Client: This site on the bacterial ribosomal silencing factor RsfS mixes aromatic and aliphatic side chains with charged and polar ones. How does a nanobody cover the greasy parts while satisfying the polar groups beside them?

The target sequence is: MSKQTEPWYVREAGASFRLAELAAHAIVAKKGEDVLVLDLRGRSDVADFFVLGTGLSNIQVESIGRSVSEELAGAGHEPLHTEGFESSNWILLDYVDVIVHVMKSRIRDYYRLERLWSDAGRCEVGLDYFRRPEVAGRHPDLPLVRRDAAAAGEHEAEEGP

The starting nanobody is: QVQLQESGGGLVQPGGSLRLSCAASGSNIDSYGVGWYRQAPGKQRELVAAILPGDIIVYADSVKGRFTISRDNAKNTVYLQMNSLKPEDTAVYYCTAFNPKSEDIYWGQGTQVTVSS

Co-folded model of the target and the binder:
């Protein structure tokens, strides 16, 4: 049995968490893996949330980092600072309340940042995350929410022989 | 190509302080990510403190407020100031550095810290 009847993030409505969700979406949309939002509120002064994602190659890490930058810019957010695009082994995008880390798997496994705060709230973000009604309702226009609905409609229109 | 050497470990009573130093040689590590890990007997190595890209400083919950990581780039040296030490801080402490351009990761040989009454 879980400690709670529902995860902490189901009803989370704060602006910094919504920004973290947009960043996580941008990572998942580019096939980033092991996407995780860490709740650092009350544990670290660095940020409210870290968003972690893993890419398999420098090219994918760069694509993910640009996706985060572009998607958040479309929502009106520019980073205070970015690092690591040149090499794309580890890209950091600092949005003050949210810090996004996109890393190759060796670096992700080396640091294991999520283990620094073993009791911090964790939100694992995969494709199924955006199918949750509460999440989809917060972000009805995100591509991963809209794409799934459109694909389902197309399948149901298929005719038999 | 980079060599890391820790020093400053030892035996200390609970509540005491130690300062670990990590001297780098072979190459300058000014632009590297740096950190301190520790490993207690029978346990996995765990990150204790790090200076990440963008000069983001992070600490494990177990040491927050007691430990301070810093670096002196002129001396090519990384430090860990450890205050209010507890028996559970007993471990081998390893300095580490990560070159973001090459993905190379470097480890020191470790220095023992023992906190015992």
């Amino acid at each position: 049995m879980s400690k709670q009847t529902e995860p902490w993030y189901v009803r989370e409505a704060g602006a910094s968490f919504r920004l973290a969700e947009l960043a996580a979406h941008a990572i998942v949309a580019k096939k980033g893996e092991d996407v995780l939002v860490l709740d650092l509120r009350g544990r670290s002064d660095v940020a409210d949330f870290f968003v972690l994602g893993t890419g398999l190659s420098n090219i994918q890490v760069e694509s993910i980092g640009r996706s985060v930058s572009e998607e958040l810019a479309g929502a009106g957010h520019e980073p205070l600072h970015t690092e690591g695009f040149e090499s794309s082994n580890w890209i950091l995008l600092d949005y003050v309340d949210v810090i996004v880390h996109v890393m190759k798997s060796r670096i992700r496994d080396y640091y294991r940042l999520e283990r620094l705060w073993s009791d911090a709230g964790r939100c694992e973000v995969g494709l199924d995350y955006f199918r949750r009604p509460e999440v989809a309702g917060r972000h009805p226009d995100l591509p991963l929410v809209r794409r799934d609905a459109a694909a389902a409609g197309e399948h149901e229109a298929e005719e038999g022989p | 190509q980079v060599q890391l050497q820790e020093s400053g470990g030892g035996l200390v009573q609970p509540g005491g302080s130690l300062r670990l130093s990590c001297a780098a040689s072979g190459s300058n590590i000014d632009s590297y990510g740096v950190g301190w890990y520790r490993q207690a007997p029978g346990k996995q190595r765990e990150l204790v403190a790090a200076i990440l890209p963008g000069d983001i400083i992070v600490y494990a919950d177990s040491v927050k407020g007691r430990f301070t990581i810093s670096r002196d780039n002129a001396k090519n040296t990384v430090y860990l100031q450890m205050n209010s030490l507890k028996p559970e801080d007993t471990a081998v402490y390893y300095c580490t550095a990560f070159n973001p351009k090459s993905e190379d990761i470097y480890w020191g040989q470790g220095t023992q810290v023992t906190v015992s009454s």

Consultant: We can judge each step against the incumbent, the best design so far. All structures and outcomes here are computed predictions, untested by experiment. Numbering is sequential along each chain, not an antibody scheme. Let's spell out binder residues in full and keep three-letter names, such as Trp90, for the target.

Client: Take valine 34 to isoleucine in CDR1, with isoleucine 56 to valine in CDR2. The first has no steady contact, while the second rests against the target's Val46 and Ile99. Would you estimate that this strengthens, weakens or preserves binding?

Consultant: Weakens, by this estimate. Valine 56 keeps both partners and isoleucine 34 only grazes Tyr111, so the contacts don't explain the loss. The starting design remains the incumbent.

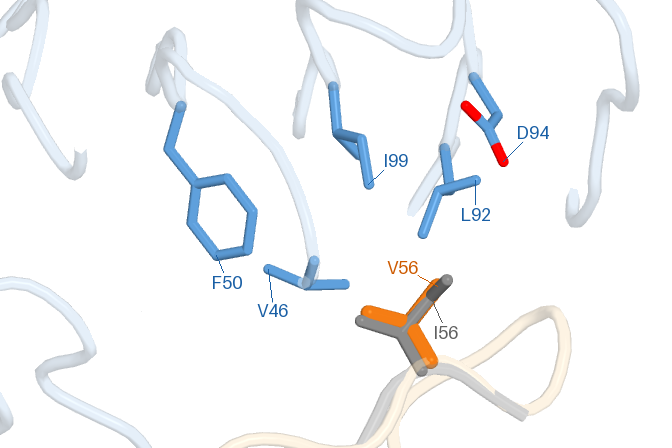
Isoleucine 56 to valine near Val46 and Ile99, with the old side chain gray, the new one orange and target residues blue. Dashes in these pictures mark polar contacts in a single prediction; the text counts only contacts that most of the models share.

Client: I'm thinking about leucine 52 to glutamate with isoleucine 56 to leucine, both in CDR2. Leucine 52 touches Trp90, Tyr111 and Leu113. Worth it?

Consultant: Probably not; binding is predicted to fall sharply. No reliable bound arrangement emerges. Burying a charge among hydrophobic residues is a plausible cause, though the two mutations can't be separated.

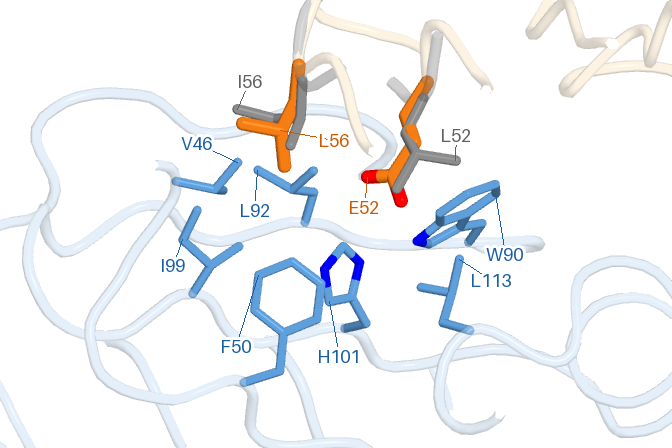
Leucine 52 to glutamate and isoleucine 56 to leucine, with Val46, Trp90, Ile99 and Leu113.

Client: In CDR3, glutamate 103 forms salt bridges with Lys104 and Arg106 and touches Asn89 and Ile107. Say whether glutamate 103 to arginine raises binding.

Consultant: It doesn't; it greatly lowers predicted binding. Arginine still touches Asn89, but loses the bridges and brings a positive charge close to Lys104, which probably repels it.

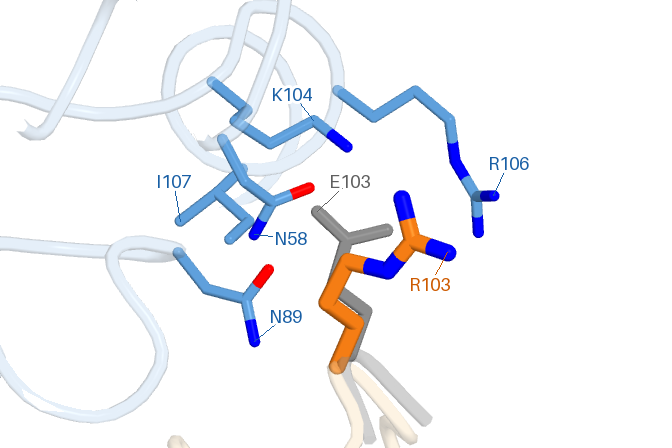
Glutamate 103 to arginine, with Asn89, Lys104 and Arg106.

Client: Valine 58 in CDR2 nestles against Phe50, Leu116 and Trp117. Tell me if valine 58 to tryptophan compromises binding.

Consultant: Yes, modelled binding is badly compromised. Tryptophan keeps Leu116 and Trp117 and hydrogen bonds to the Leu116 backbone, but loses Phe50. Despite some gains elsewhere, leucine 52 loses Trp90 and Leu113, and framework tyrosine 37 loses its hydrogen bond to Tyr110. The large ring seems to shift the whole fit.

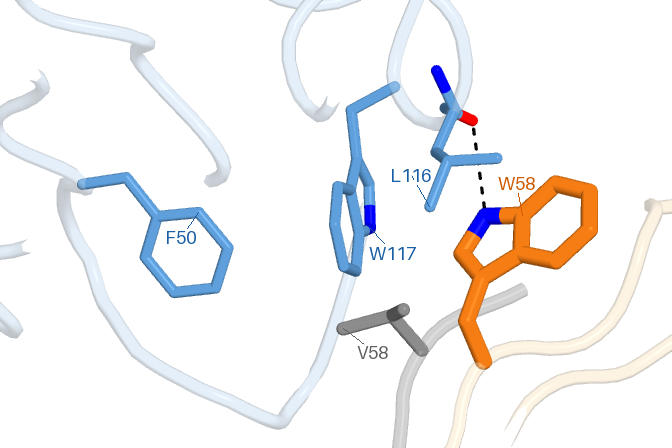
Valine 58 to tryptophan, with Phe50, Leu116 and Trp117.

Client: Consider alanine 50 to valine with isoleucine 56 to tyrosine, in CDR2. The alanine has no steady contact, and the isoleucine meets Val46 and Ile99. Is that variant a stronger binder?

Consultant: No, it's predicted to be much weaker. Valine reaches Tyr111, while tyrosine keeps the old partners and adds Leu92 and a hydrogen bond to Asp94. Those gains don't explain the result, though crowding by two larger side chains might.

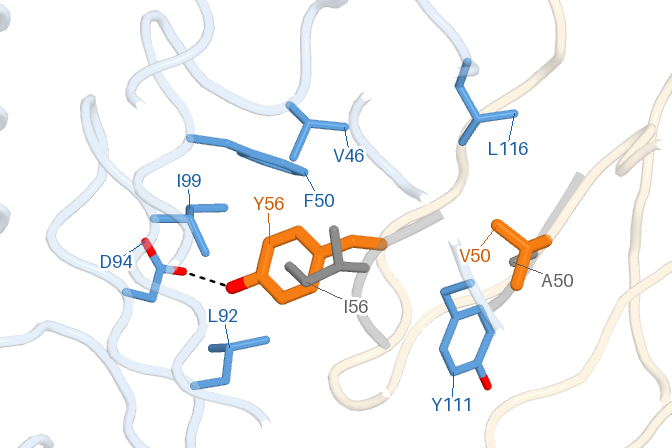
Alanine 50 to valine and isoleucine 56 to tyrosine, with Leu92, Asp94 and Tyr111.

Client: Tyrosine 59 in CDR2 skims Leu116 and Trp117, and phenylalanine 98 in CDR3 lies against Trp90, Ile107 and Tyr111. Would binding be better or worse after tyrosine 59 to methionine plus phenylalanine 98 to arginine?

Consultant: Far worse, the predictions say. Both keep their partners, but proline 100 loses its backbone hydrogen bond to Asn89. I suspect the charge in hydrophobic surroundings, although methionine may contribute.

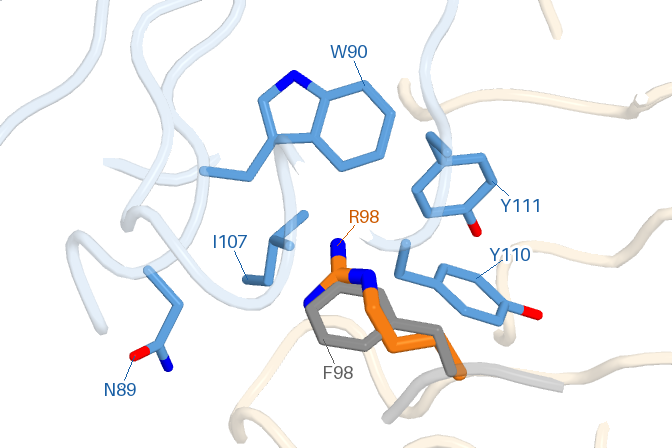
Phenylalanine 98 to arginine, with Trp90, Ile107 and Tyr111.

Client: Back to the residue that bridges to Lys104 and Arg106. What's your best estimate for glutamate 103 to asparagine?

Consultant: It preserves binding, by this estimate, and the incumbent stays. Asparagine gives up both salt bridges but keeps Asn89, Ile107 and the backbone hydrogen bond to Arg106. The bridges therefore look dispensable, suggesting that arginine suffers from its own charge or bulk.

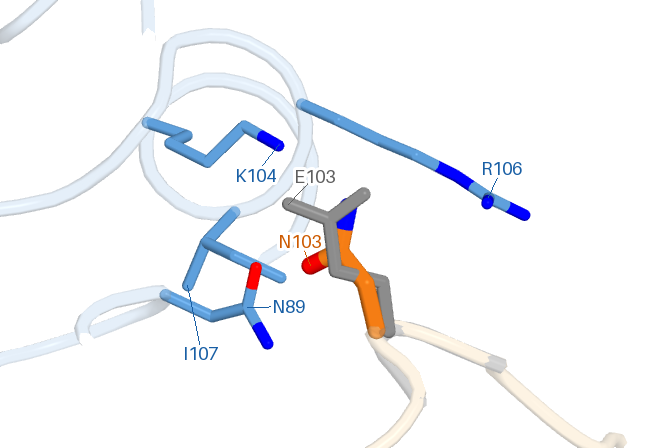
Glutamate 103 to asparagine, with Asn89, Lys104, Arg106 and Ile107.

Client: In CDR3, threonine 96 hydrogen bonds to Tyr110 and isoleucine 105 leans on it. Is threonine 96 to asparagine with isoleucine 105 to threonine worth it?

Consultant: Probably not; binding is predicted to fall. Asparagine only brushes Tyr111, and the new threonine hardly reaches Arg106 and Tyr110. Loosening two holds on Tyr110 is the likely cost.

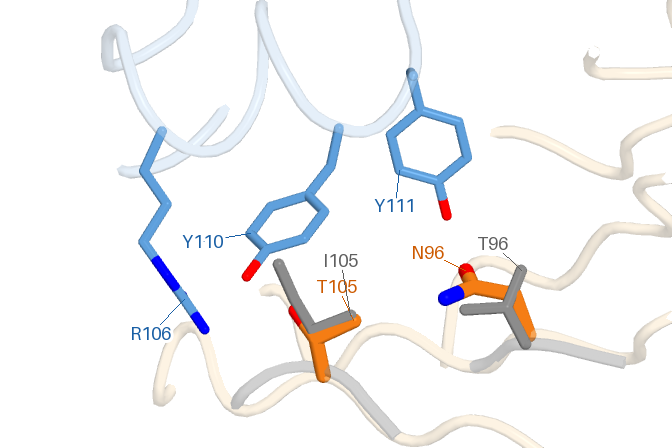
Threonine 96 to asparagine and isoleucine 105 to threonine, with Arg106, Tyr110 and Tyr111.

Client: Also in CDR3, proline 100 bonds through its backbone to Asn89, and lysine 101 grazes Ser87 and Asn89. Say whether proline 100 to histidine with lysine 101 to glutamine raises binding.

Consultant: It doesn't; computed binding is flat, so neither is kept. Both backbones bond to Asn89, and histidine adds packing with Trp90 and Tyr111 and a hydrogen bond to the latter. The cost of stripping water from histidine may offset these gains.

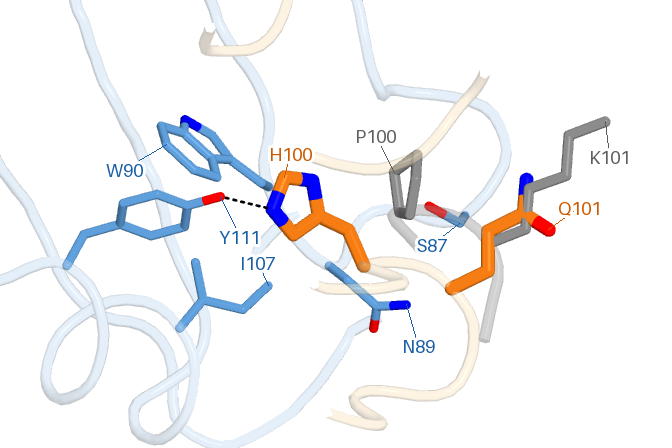
Proline 100 to histidine and lysine 101 to glutamine, with Asn89, Trp90 and Tyr111.

Client: In CDR2, glycine 54 lightly touches His81 and Glu83, as tyrosine 59 does Leu116 and Trp117. Tell me if glycine 54 to tyrosine with tyrosine 59 to tryptophan compromises binding.

Consultant: Yes, it's expected to. Tyrosine 54 meets Glu83 and Leu92 and hydrogen bonds to the Trp90 backbone, while tryptophan stays peripheral. However, Arg43 loses its salt bridge with framework aspartate 61 and its packing with lysine 64, which may outweigh that.

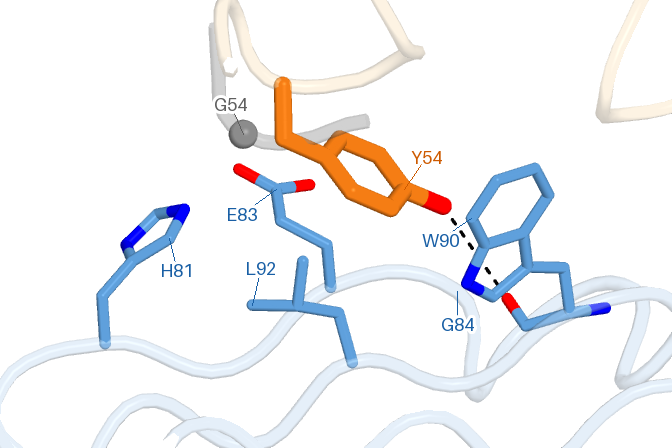
Glycine 54 to tyrosine, with Glu83, Trp90 and Leu92.

Client: Take phenylalanine 98 to leucine alone, replacing the ring against Trp90, Ile107 and Tyr111. Is that a stronger binder?

Consultant: No, it's predicted to bind about as well, and isn't adopted. Leucine keeps Ile107 and trades Trp90 and Tyr111 for Tyr110. A sizeable hydrophobic side chain apparently suffices without being aromatic.

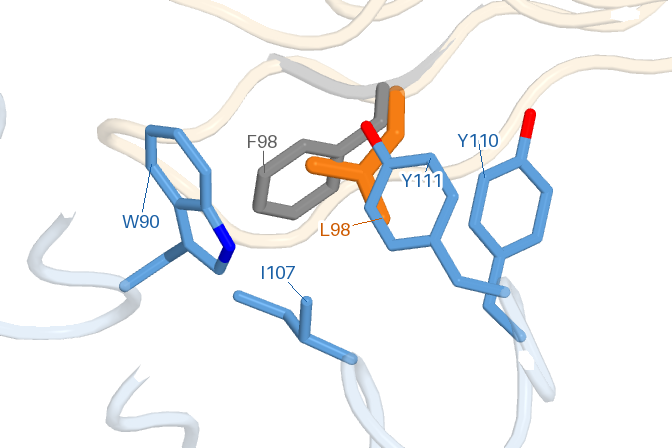
Phenylalanine 98 to leucine, with Trp90, Ile107, Tyr110 and Tyr111.

Client: Lysine 101 only just reaches Ser87 and Asn89. Would binding be better or worse after lysine 101 to aspartate?

Consultant: Neither, it's expected to be similar, so lysine stays. Aspartate bonds to Asn89 through its backbone. Reversing the charge probably matters little because this side chain is hardly engaged.

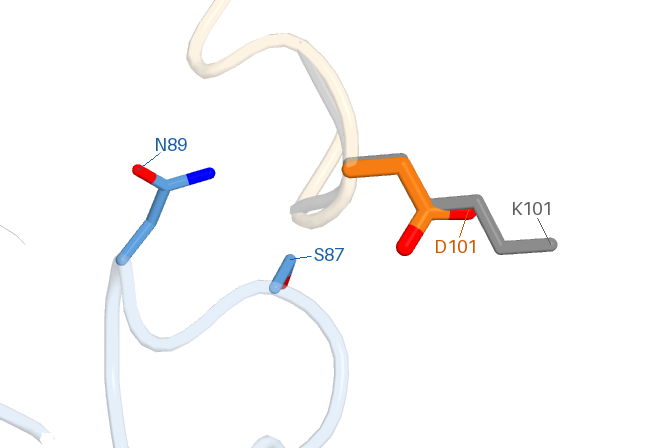
Lysine 101 to aspartate, with Ser87 and Asn89.

Client: Could you estimate the effect of valine 58 to threonine with alanine 97 to leucine? The valine contacts Phe50, Leu116 and Trp117, while the CDR3 alanine has no steady partner.

Consultant: It greatly weakens binding, by this estimate. Threonine holds only Trp117, and leucine finds no steady contact. Since threonine is about valine's size, its hydroxyl may be the trouble in this greasy patch, though leucine could also disturb the binder's fold.

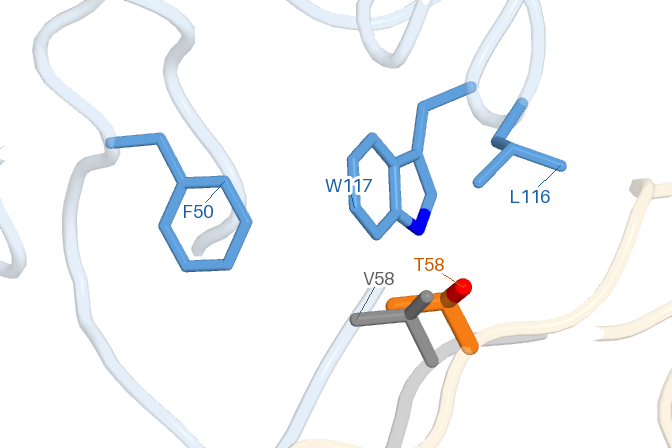
Valine 58 to threonine, with Phe50, Leu116 and Trp117.

Client: How about phenylalanine 98 to threonine with serine 102 to phenylalanine, in CDR3? The existing ring meets Trp90, Ile107 and Tyr111, and the serine skims Asn89. Worth it?

Consultant: Probably not; a drop in binding is predicted. Threonine retains only Tyr111, and the new ring still just skims Asn89. Packing lost at 98 seems to go unreplaced.

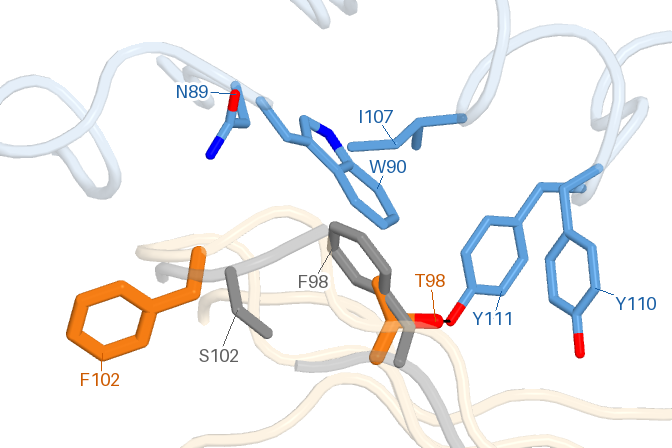
Phenylalanine 98 to threonine and serine 102 to phenylalanine, with Asn89, Trp90, Ile107 and Tyr111.

Client: Say whether glycine 54 to arginine with valine 58 to phenylalanine raises binding. The glycine grazes His81 and Glu83, and the valine sits against Phe50, Leu116 and Trp117.

Consultant: It doesn't; predicted binding falls steeply, with no trustworthy structure of the complex. Excess bulk at 58 would fit the tryptophan result, but arginine may share the blame.

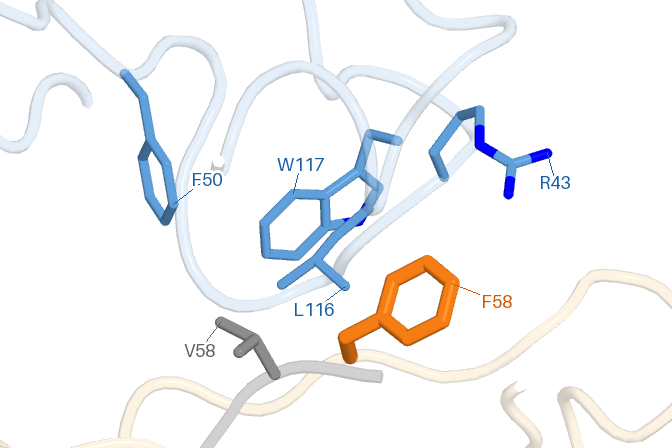
Valine 58 to phenylalanine, with Phe50, Leu116 and Trp117.

Client: Tell me if leucine 52 to histidine compromises binding, given the leucine's contacts with Trp90, Tyr111 and Leu113.

Consultant: Yes, severely, in the prediction. The binder can't be placed with confidence, so there are no new contacts to read. This mutation comes alone and, like the glutamate pair, suggests that the position needs a nonpolar side chain of suitable shape.

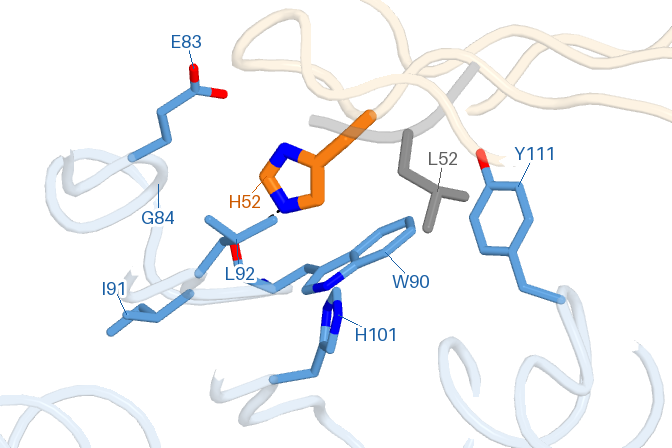
Leucine 52 to histidine, with Trp90, Leu92 and Tyr111.

Client: Glycine 33 in CDR1 hardly reaches Tyr111, and proline 53 in CDR2 rests on Trp90. Does glycine 33 to valine with proline 53 to leucine make a stronger binder?

Consultant: Yes, stronger as modelled, and it becomes the incumbent. Valine meets Trp90 and Tyr111, while leucine spans Glu83, Trp90 and Leu92. Glycine 54 gains a backbone hydrogen bond to Glu83, though aspartate 61 loses its bridge to Arg43. Fuller hydrophobic cover around Trp90 probably helps, but neither mutation can take sole credit.

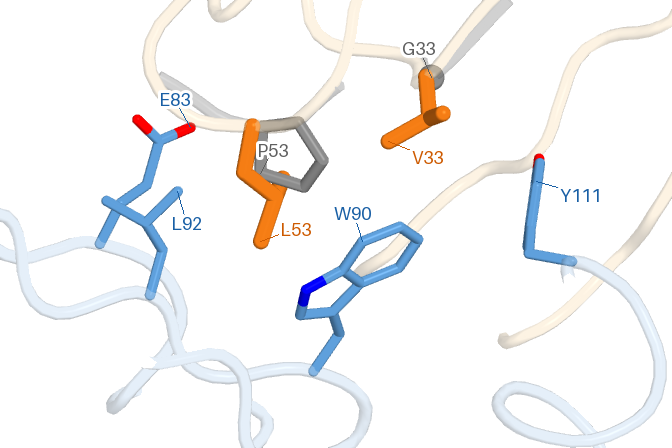
Glycine 33 to valine and proline 53 to leucine, with Glu83, Trp90, Leu92 and Tyr111.

Client: On that incumbent, with its backbone bond from position 54 to Glu83, would binding be better or worse after glycine 54 to asparagine?

Consultant: Better, by prediction, so it's carried forward. Asparagine keeps that bond, touches His81 and hydrogen bonds to Asp94. Elsewhere, aspartate 61 regains its bridge and glutamate 103 pairs with Arg106, while lysine 101 loses a backbone bond to Asn89. A compact amide seems well matched to this polar patch.

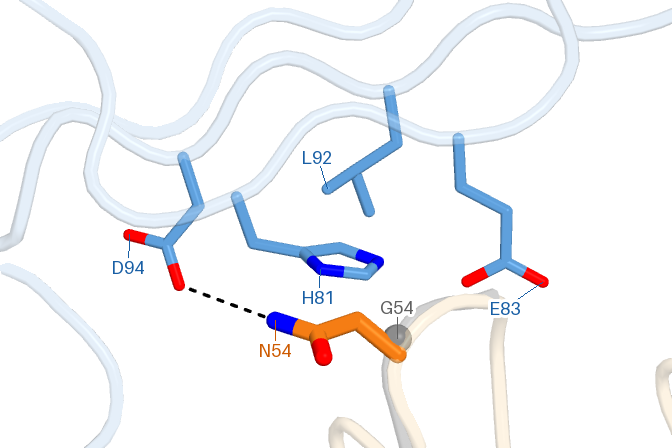
Glycine 54 to asparagine, with His81, Glu83 and Asp94.

Client: Which design is best overall?

Consultant: The one combining glycine 33 to valine, proline 53 to leucine and glycine 54 to asparagine. It's predicted to bind far better than the start, with a confidently modelled interface.

Its sequence is: QVQLQESGGGLVQPGGSLRLSCAASGSNIDSYVVGWYRQAPGKQRELVAAILLNDIIVYADSVKGRFTISRDNAKNTVYLQMNSLKPEDTAVYYCTAFNPKSEDIYWGQGTQVTVSS

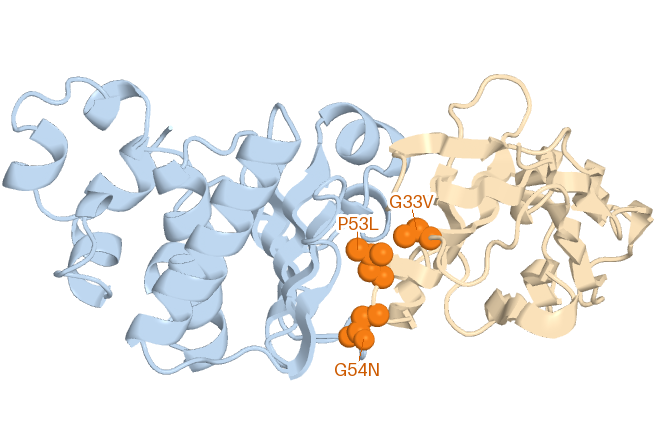
The whole final complex, with the target pale blue, the binder pale orange and side chains that differ from the start as orange spheres.

Client: So what does this target want from a binder?

Consultant: The predictions favor closely fitting hydrophobic side chains. Valine 33, leucines 52 and 53, and phenylalanine 98 surround the target's Trp90, with leucine also tolerated at 98. Isoleucine 56 covers Val46, Leu92 and Ile99, and the small valine 58 fits Phe50, Leu116 and Trp117. Tyrosine 37, threonine 96 and isoleucine 105 hold Tyr110.

For polar contacts, they favor asparagine 54 beside Asp94, with framework aspartate 61 and lysine 64 engaging Arg43. Position 103 accepts glutamate or asparagine, and 101 takes either charge.

They argue against histidine at 52, a large ring at 58 and arginine at 103. Paired mutations also suggest, less firmly, avoiding charge at 52 or 98, threonine at 58 or 98, and a looser grip on Tyr110. Extra contacts alone don't ensure better predicted binding, especially when existing ones are disturbed.